# Side-chain swaps in a nanobody against Gar1

The target is Gar1, an H/ACA RNA-protein complex component from Methanomicrobiales: MKVIGRINAICGRRLMIVRCDAAQLPKLYSIVVDQRMHPVGKIMDLFGNVSKPYATVLCQDQCTSQPGEKVFAR

The starting nanobody is: EVQLVESGGGLVQPGGSLTLSCAASGFTISDYSLAWYRQAPGKKRELVAYISRLGDAFYMKSVKGRFTISRDNAKNSVYLQMNSLRAEDTAVYYCAAMNFALGKSYWGQGTLVTVSS

This is the structural model for those sequences.
């Protein structure tokens, strides 16, 4: 599994903003997992600067992860 | 023809407020995420604020608590309310619309905001 980045913010109950590595951008609808390989959600959007991209992750029910935690593409 | 047209820029005193508007034509914003970017003289363009298709907003640290992004799908428009303006907020502000699934992004021409006494 490939690291996406670290959670920057939780927006609302179900949206997670992840600061990504510009060299390793995730693909649309990739399943996102936490460090224990538990599914968290799916990639829905990319935005930000080329050197500082962010991804939007839609959580399954509620976002249970916290800012600062790493998330991964399955 | 697809267009994003920003308006509302101008000269304002420190501590003042401005509202920027961005009107879209040639497409409907409902399927797009929206953002405001800015570029100060001699600097690279930077993200200011983002709003998802569902209306969830995200702000860069430098503007959080002072700026508010909003969208009005019925008016096909996105807004940036800027309060407690500072000299470092002086920049050309750009509206952008993005649909990642379709690989589309659109940009406006920009509106100048000058914060000076």
């Amino acid at each position: 599994m490939k690291v996406i980045g670290r959670i920057n913010a939780i927006c609302g109950r179900r949206l997670m903003i992840v600061r990504c590595d510009a060299a390793q951008l995730p693909k649309l609808y990739s399943i996102v997992v936490d460090q224990r390989m538990h599914p968290v959600g799916k990639i829905m959007d990319l935005f930000g600067n080329v050197s500082k991209p962010y991804a939007t992750v839609l959580c399954q029910d509620q976002c249970t992860s916290q800012p600062g935690e790493k998330v991964f593409a399955r | 023809e697809v267009q994003l047209v920003e308006s509302g820029g101008g000269l304002v005193q420190p501590g003042g407020s401005l509202t920027l508007s961005c009107a879209a034509s040639g497409f409907t914003i409902s399927d797009y995420s929206l953002a405001w970017y800015r570029q100060a003289p001699g600097k690279k363009r930077e993200l200011v604020a983002y709003i998802s298709r569902l209306g969830d907003a995200f702000y860069m640290k430098s503007v959080k608590g002072r700026f508010t992004i909003s969208r009005d799908n019925a008016k096909n428009s996105v807004y940036l309310q800027m309060n407690s303006l500072r000299a470092e907020d002086t920049a050309v502000y750009y509206c952008a619309a993005m649909n990642f699934a379709l690989g589309k992004s659109y940009w406006g021409q920009g509106t100048l905001v000058t914060v000076s006494s």

The site centres on the Gar1 strand from Ile43 to Phe47, with adjoining strands and loops. Binder Ser33 and Tyr50 hydrogen-bond to target Asp45, while binder Leu47, Tyr50, Phe58 and Met98 gather around target Phe47. Numbering is sequential along each chain and follows no antibody scheme, and every swap is in the binder. All structures and binding changes here are computed, not measured.

(1) Phe100→Ile replaces a CDR3 ring that rests on target Leu28, Asp45 and Leu46. Predicted binding is roughly preserved, and the start remains the running best. Isoleucine keeps only target Leu28, so the ring's other contacts seem to add little here.

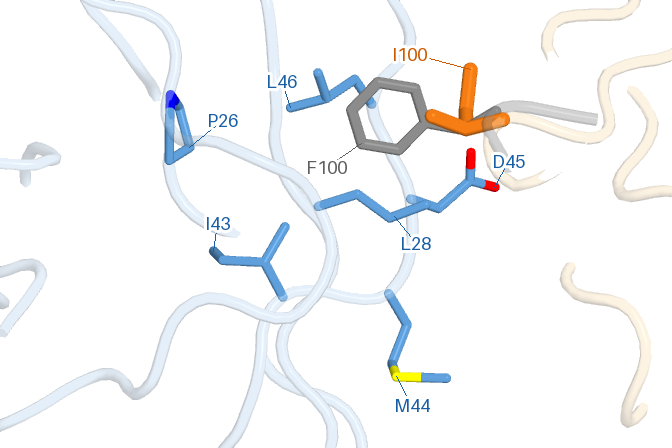
Phe100→Ile near target Leu28, Asp45 and Leu46, with the old side chain gray, the new one orange and target residues blue. These views use one predicted model apiece and draw its polar contacts as dashes; a bond that most other predictions lack is treated as absent in the text.

(2) Asp56→Phe exchanges a CDR2 acid lying against target Leu15 for a ring. The model says this weakens the interface. It finds no reliable pose, so the cost could lie in either added bulk or lost charge.

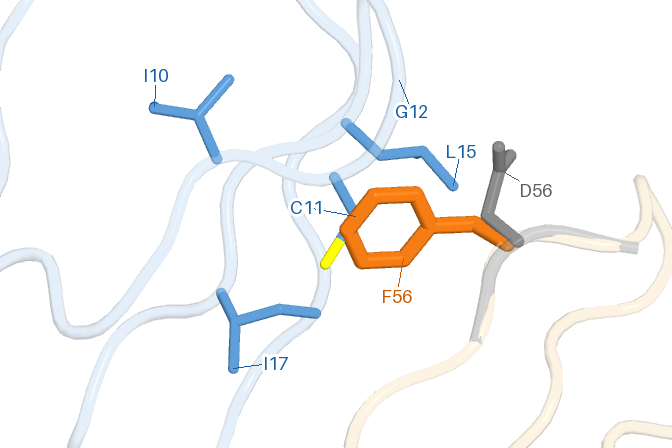
Asp56→Phe overlaid on the earlier pose, with target Cys11, Leu15 and Ile17.

(3) Ser52→Val alters a CDR2 residue that only grazes target Leu15. The swap greatly weakens predicted binding. The new contacts are uncertain, but a branched side chain may be too wide for this spot.

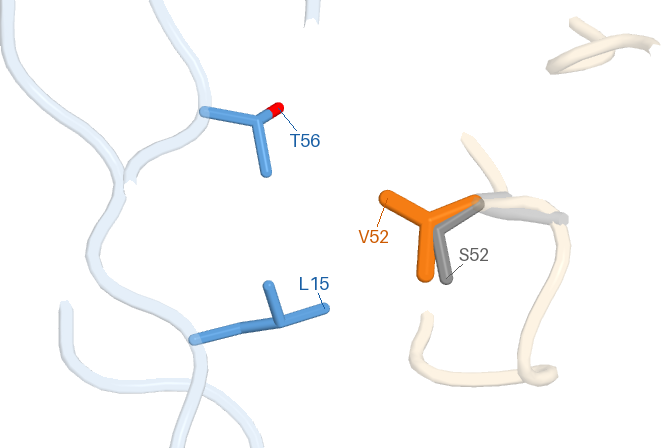
Ser52→Val overlaid on the earlier pose, with target Leu15 and Thr56.

(4) Ser52→Gly removes the same side chain from beside target Leu15. Modelled binding is impaired, and no dependable pose emerges. Glycine cannot crowd its neighbours, so a looser loop is the likelier cause.

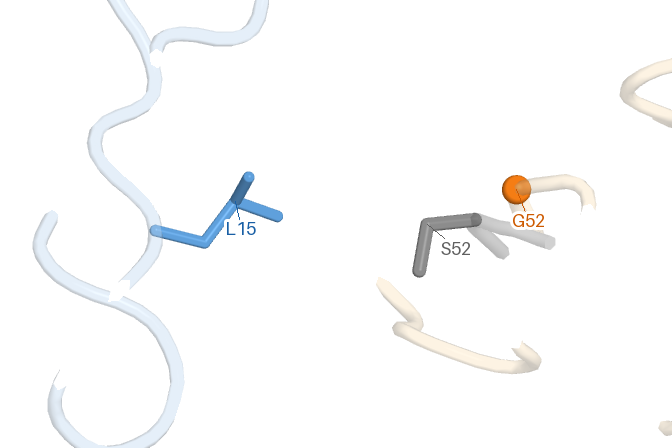
Ser52→Gly beside target Leu15.

(5) Tyr50→Val shortens a CDR2 residue that hydrogen-bonds to target Asp45 and leans on target Phe47. The model reports a much weaker interface and cannot place the binder with confidence. Valine lacks both the hydroxyl and the reach, and probably gives up both interactions.

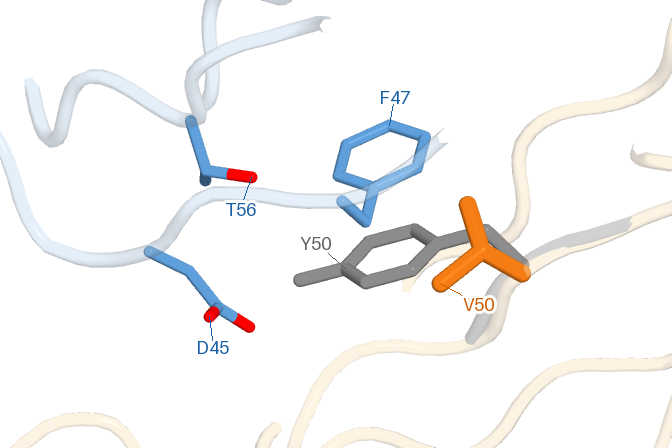
Tyr50→Val overlaid on the earlier pose, with target Asp45, Phe47 and Thr56.

(6) Tyr50→Ser puts a small alcohol in place of the phenol that meets target Asp45 and Phe47. This sharply weakens predicted binding and leaves the pose unresolved. The ring appears necessary, both for packing and for carrying the hydroxyl out to the acid.

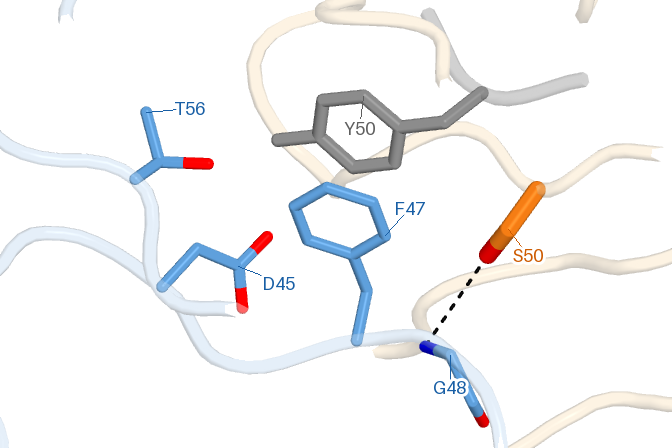
Tyr50→Ser near target Asp45 and Phe47.

(7) Ser33→Ala/Asp56→Ser changes the CDR1 hydrogen-bond partner of target Asp45 and the acid against target Leu15. Computed binding is severely impaired, with no trustworthy pose. Alanine cannot make that hydrogen bond and serine has no charge, so either swap could be responsible.

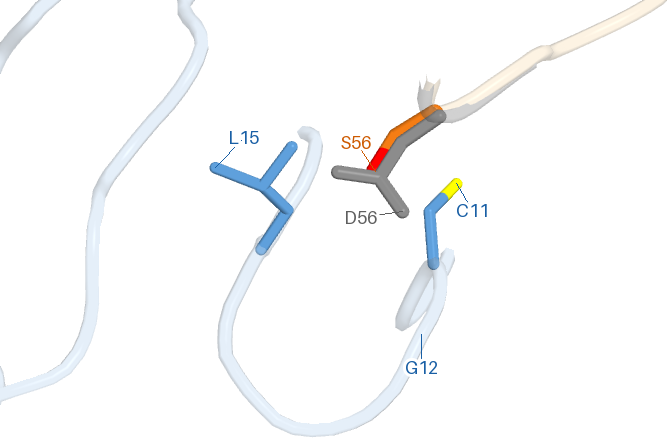
Asp56→Ser overlaid on the earlier pose, with target Cys11, Gly12 and Leu15.

(8) Asp56→Met offers target Leu15 a flexible, nonpolar neighbour in place of the acid. The model finds the interface far weaker and its geometry uncertain. Together with variant 2, this suggests that charge or polarity matters more here than hydrophobic surface.

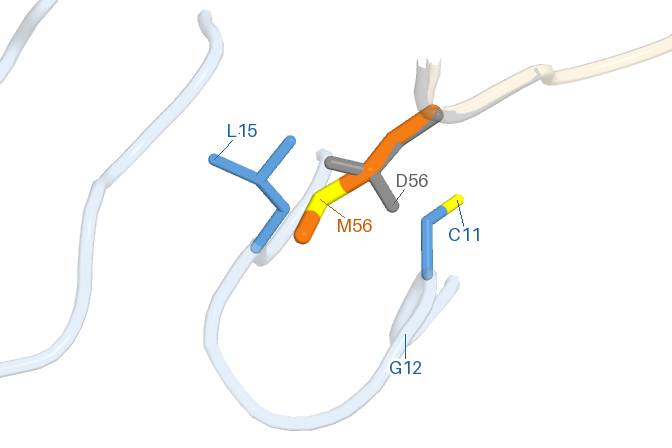
Asp56→Met overlaid on the earlier pose, with target Cys11, Gly12 and Leu15.

(9) Phe58→Tyr/Met98→Glu alters a CDR2 ring set among target Asn8, Ala9, Cys11, Ile17, Phe47 and Tyr54, and a CDR3 methionine on target Phe47. The pair leaves predicted binding about unchanged and is not kept. Tyr58 gains a hydrogen bond to target Asn8, while Glu98 only brushes target Leu46 and Phe47. A gain and a loss may cancel.

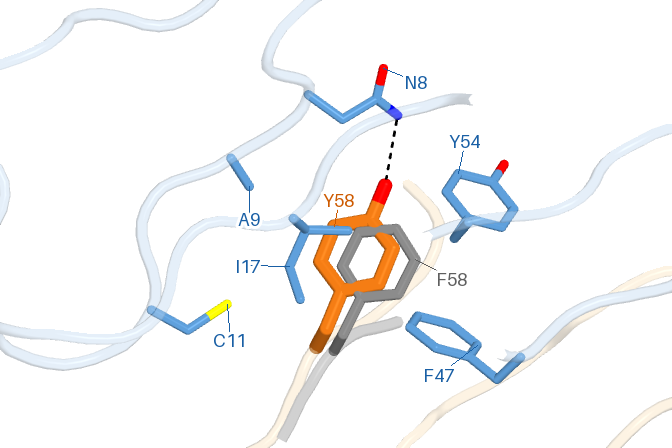
Phe58→Tyr among target Asn8, Ile17, Phe47 and Tyr54.

(10) Phe58→Leu makes the ring in that patch, beside target Phe47 and Tyr54, an aliphatic side chain. Binding is predicted to be heavily impaired. No firm pose results, but the smaller leucine probably cannot cover the surface that a flat ring spans.

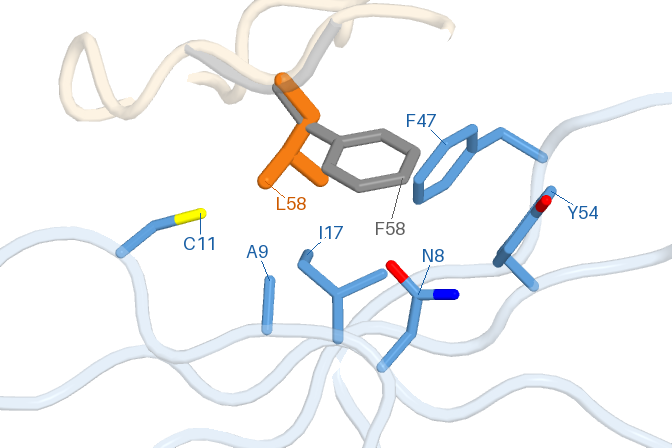
Phe58→Leu overlaid on the earlier pose, with target Ile17, Phe47 and Tyr54.

(11) Ala57→Thr enlarges a CDR2 residue in marginal contact with target Cys11. In the model, the interface weakens and the pose becomes doubtful. So slight a contact does not explain the loss.

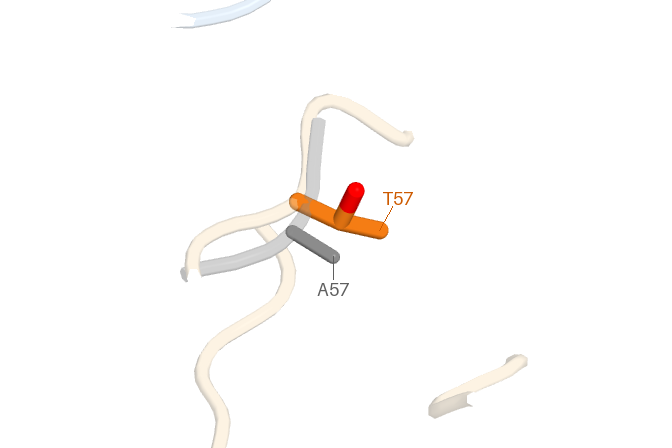
Ala57→Thr, with no target residue near enough to draw.

(12) Phe58→Tyr alone adds a hydroxyl to the ring that touches target Asn8 and its surrounding patch. This strengthens predicted binding and gives a new running best. The ring keeps its packing and hydrogen-bonds to target Asn8, the likely source of the gain. By comparison, Glu98 seems to be a liability in variant 9.

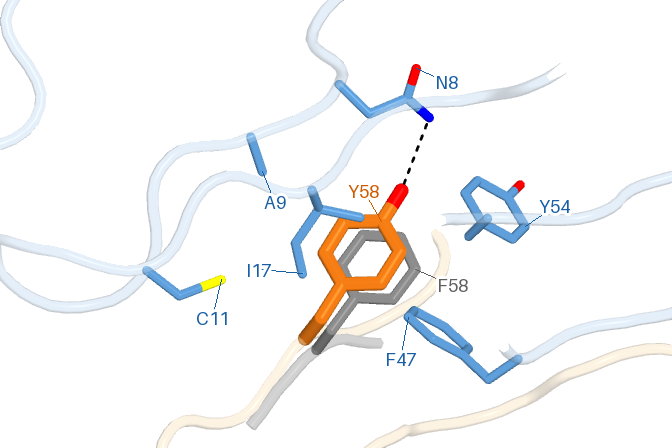
Phe58→Tyr with target Asn8, Ala9, Cys11 and Tyr54.

(13) Ser52→Ala takes the hydroxyl off the residue skimming target Leu15. Modelled binding is improved, and Ala52 joins Tyr58 in the running best. The contact remains faint, so the benefit may lie within the loop: a methyl group could suit a tight, nonpolar space without valine's width or glycine's flexibility.

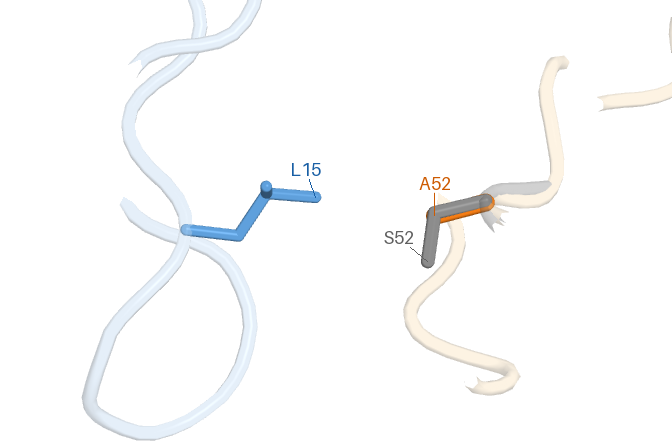
Ser52→Ala beside target Leu15.

(14) Leu54→Gly/Phe100→Trp removes a CDR2 side chain with no lasting target contact and enlarges the ring on target Leu28, Asp45 and Leu46. The model indicates a much stronger interface, and both swaps are carried forward. Trp100 keeps those contacts and adds target Ile43, while binder Leu47 regains its packing against target Gly48. The broader ring is a plausible cause, though its effect cannot be separated from that of Gly54.

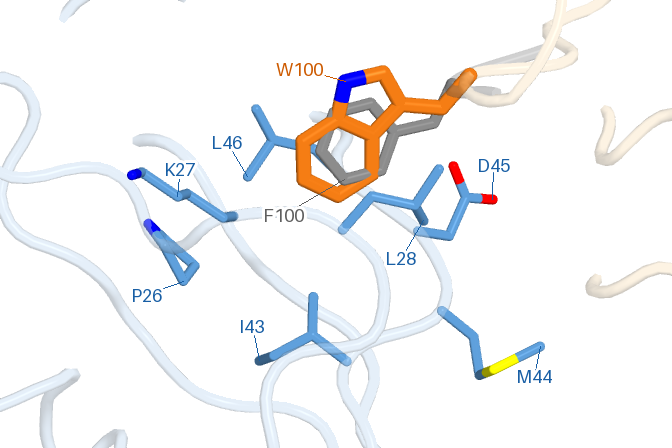
Phe100→Trp among target Leu28, Ile43, Asp45 and Leu46.

(15) Ala101→Val enlarges a CDR3 residue that lightly touches target Leu28 and Tyr29. The swap greatly weakens computed binding, and no convincing pose remains. Valine may crowd this edge of the site or displace the binder's adjacent Trp100.

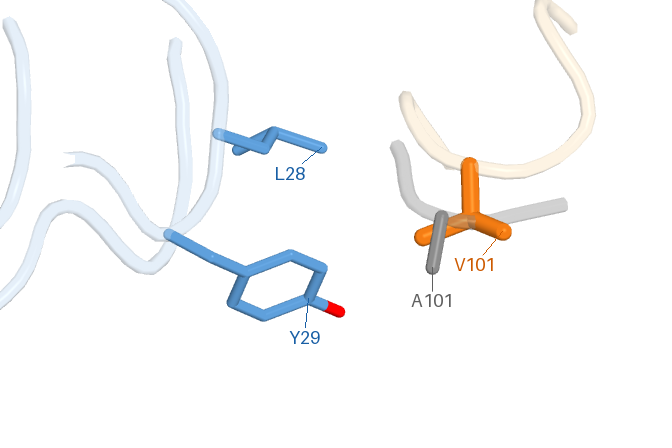
Ala101→Val beside target Leu28 and Tyr29.

(16) Tyr58→Phe/Met98→Glu removes the hydroxyl bonded to target Asn8 and replaces the methionine on target Phe47 with an acid. Predicted binding is badly impaired, and the binder's placement is unclear. As in variant 9, glutamate may be unwelcome near target Phe47 and the acidic Asp45, although this pair alone cannot assign the loss.

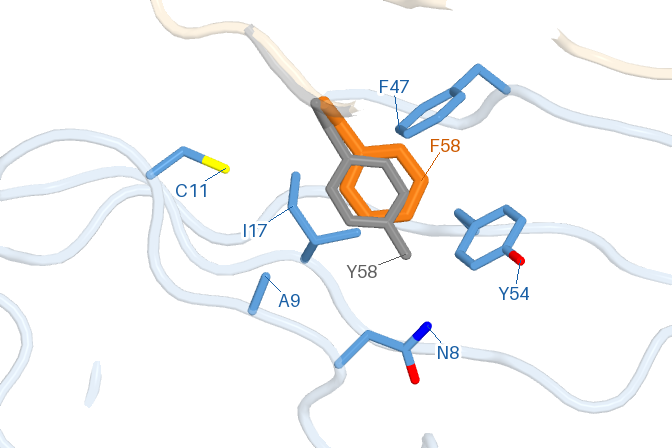
Tyr58→Phe overlaid on the earlier pose, with target Asn8, Phe47 and Tyr54.

(17) Tyr58→Phe by itself removes that hydrogen-bond partner of target Asn8. The model rates the interface about the same, and the running best retains Tyr58. Phenylalanine covers the same patch, so the hydroxyl seems to matter less in this background than in variant 12. The loss in variant 16 therefore points to Glu98, at least alongside Phe58.

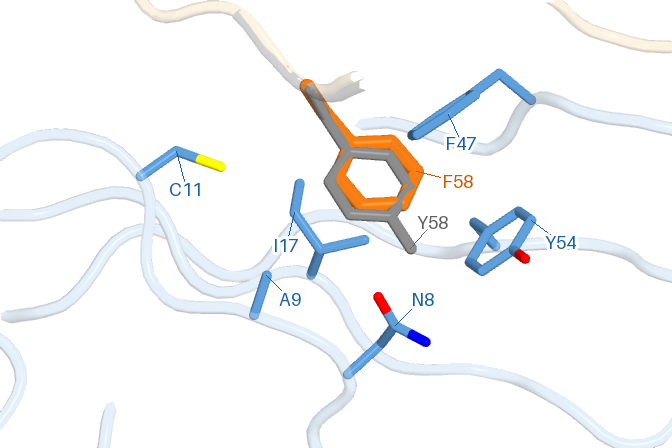
Tyr58→Phe among target Asn8, Ile17, Phe47 and Tyr54.

(18) Asp56→Glu/Met98→Asn lengthens the acid, now against target Cys11 and Leu15, and replaces the methionine on target Phe47 with an amide. The pair strengthens predicted binding and enters the running best. Glu56 keeps both contacts, while Asn98 trades the packing for a hydrogen bond to target Asp45. An amide can donate this bond where a carboxylate cannot, which may explain the gain, but neither swap is tested alone.

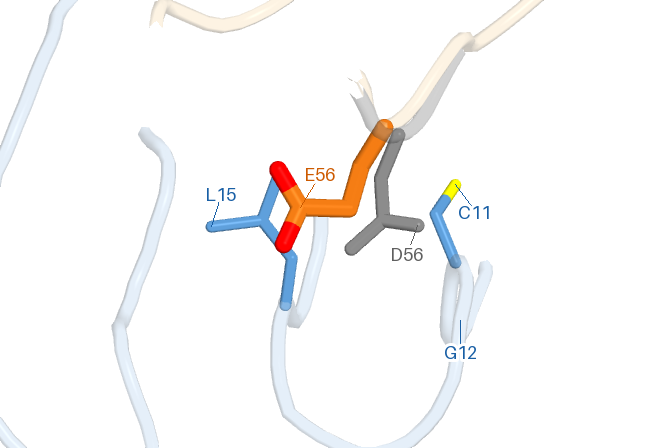
Asp56→Glu beside target Cys11, Gly12 and Leu15.

The best design overall is variant 18, which carries Ser52→Ala/Leu54→Gly/Asp56→Glu/Phe58→Tyr/Met98→Asn/Phe100→Trp. Its interface is modelled with confidence, and its predicted binding is far better than that of the start.

Its sequence is: EVQLVESGGGLVQPGGSLTLSCAASGFTISDYSLAWYRQAPGKKRELVAYIARGGEAYYMKSVKGRFTISRDNAKNSVYLQMNSLRAEDTAVYYCAANNWALGKSYWGQGTLVTVSS

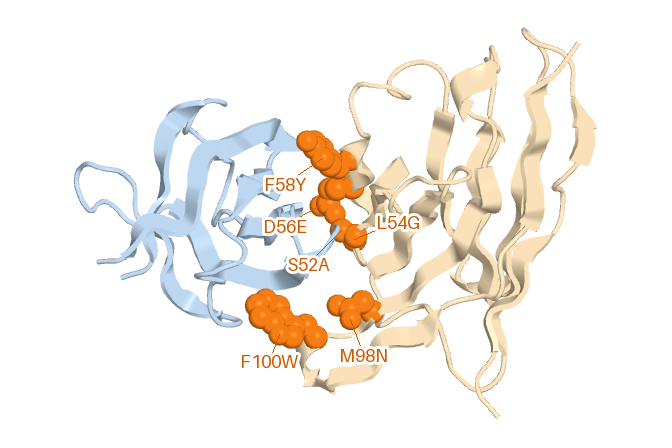
The whole final complex, with the target pale blue, the binder pale orange and side chains that differ from the start as orange spheres.

Against Gar1, the predictions favor aromatic side chains at binder positions 50, 58 and 100. Tyr50 links target Asp45 and Phe47, and tyrosine or phenylalanine at 58 covers the patch beside target Asn8. Tryptophan at 100, tested only together with Gly54, spreads over target Lys27, Leu28 and Ile43 through Leu46 in the final design. Target Asp45 is best served by neutral hydrogen-bond donors, here binder Ser33, Tyr50 and Asn98. The binder's unvaried framework residues Tyr37, Arg45, Leu47 and Met60 complete the interface around target Gly48, Asn49 and Tyr54.

At the margins, the predictions favor alanine at binder positions 52, 57 and 101, and an acid at 56. They disfavor branching at those alanines, glycine at 52, hydrophobic residues at 56, glutamate at 98, and loss of the ring at 50 or 58.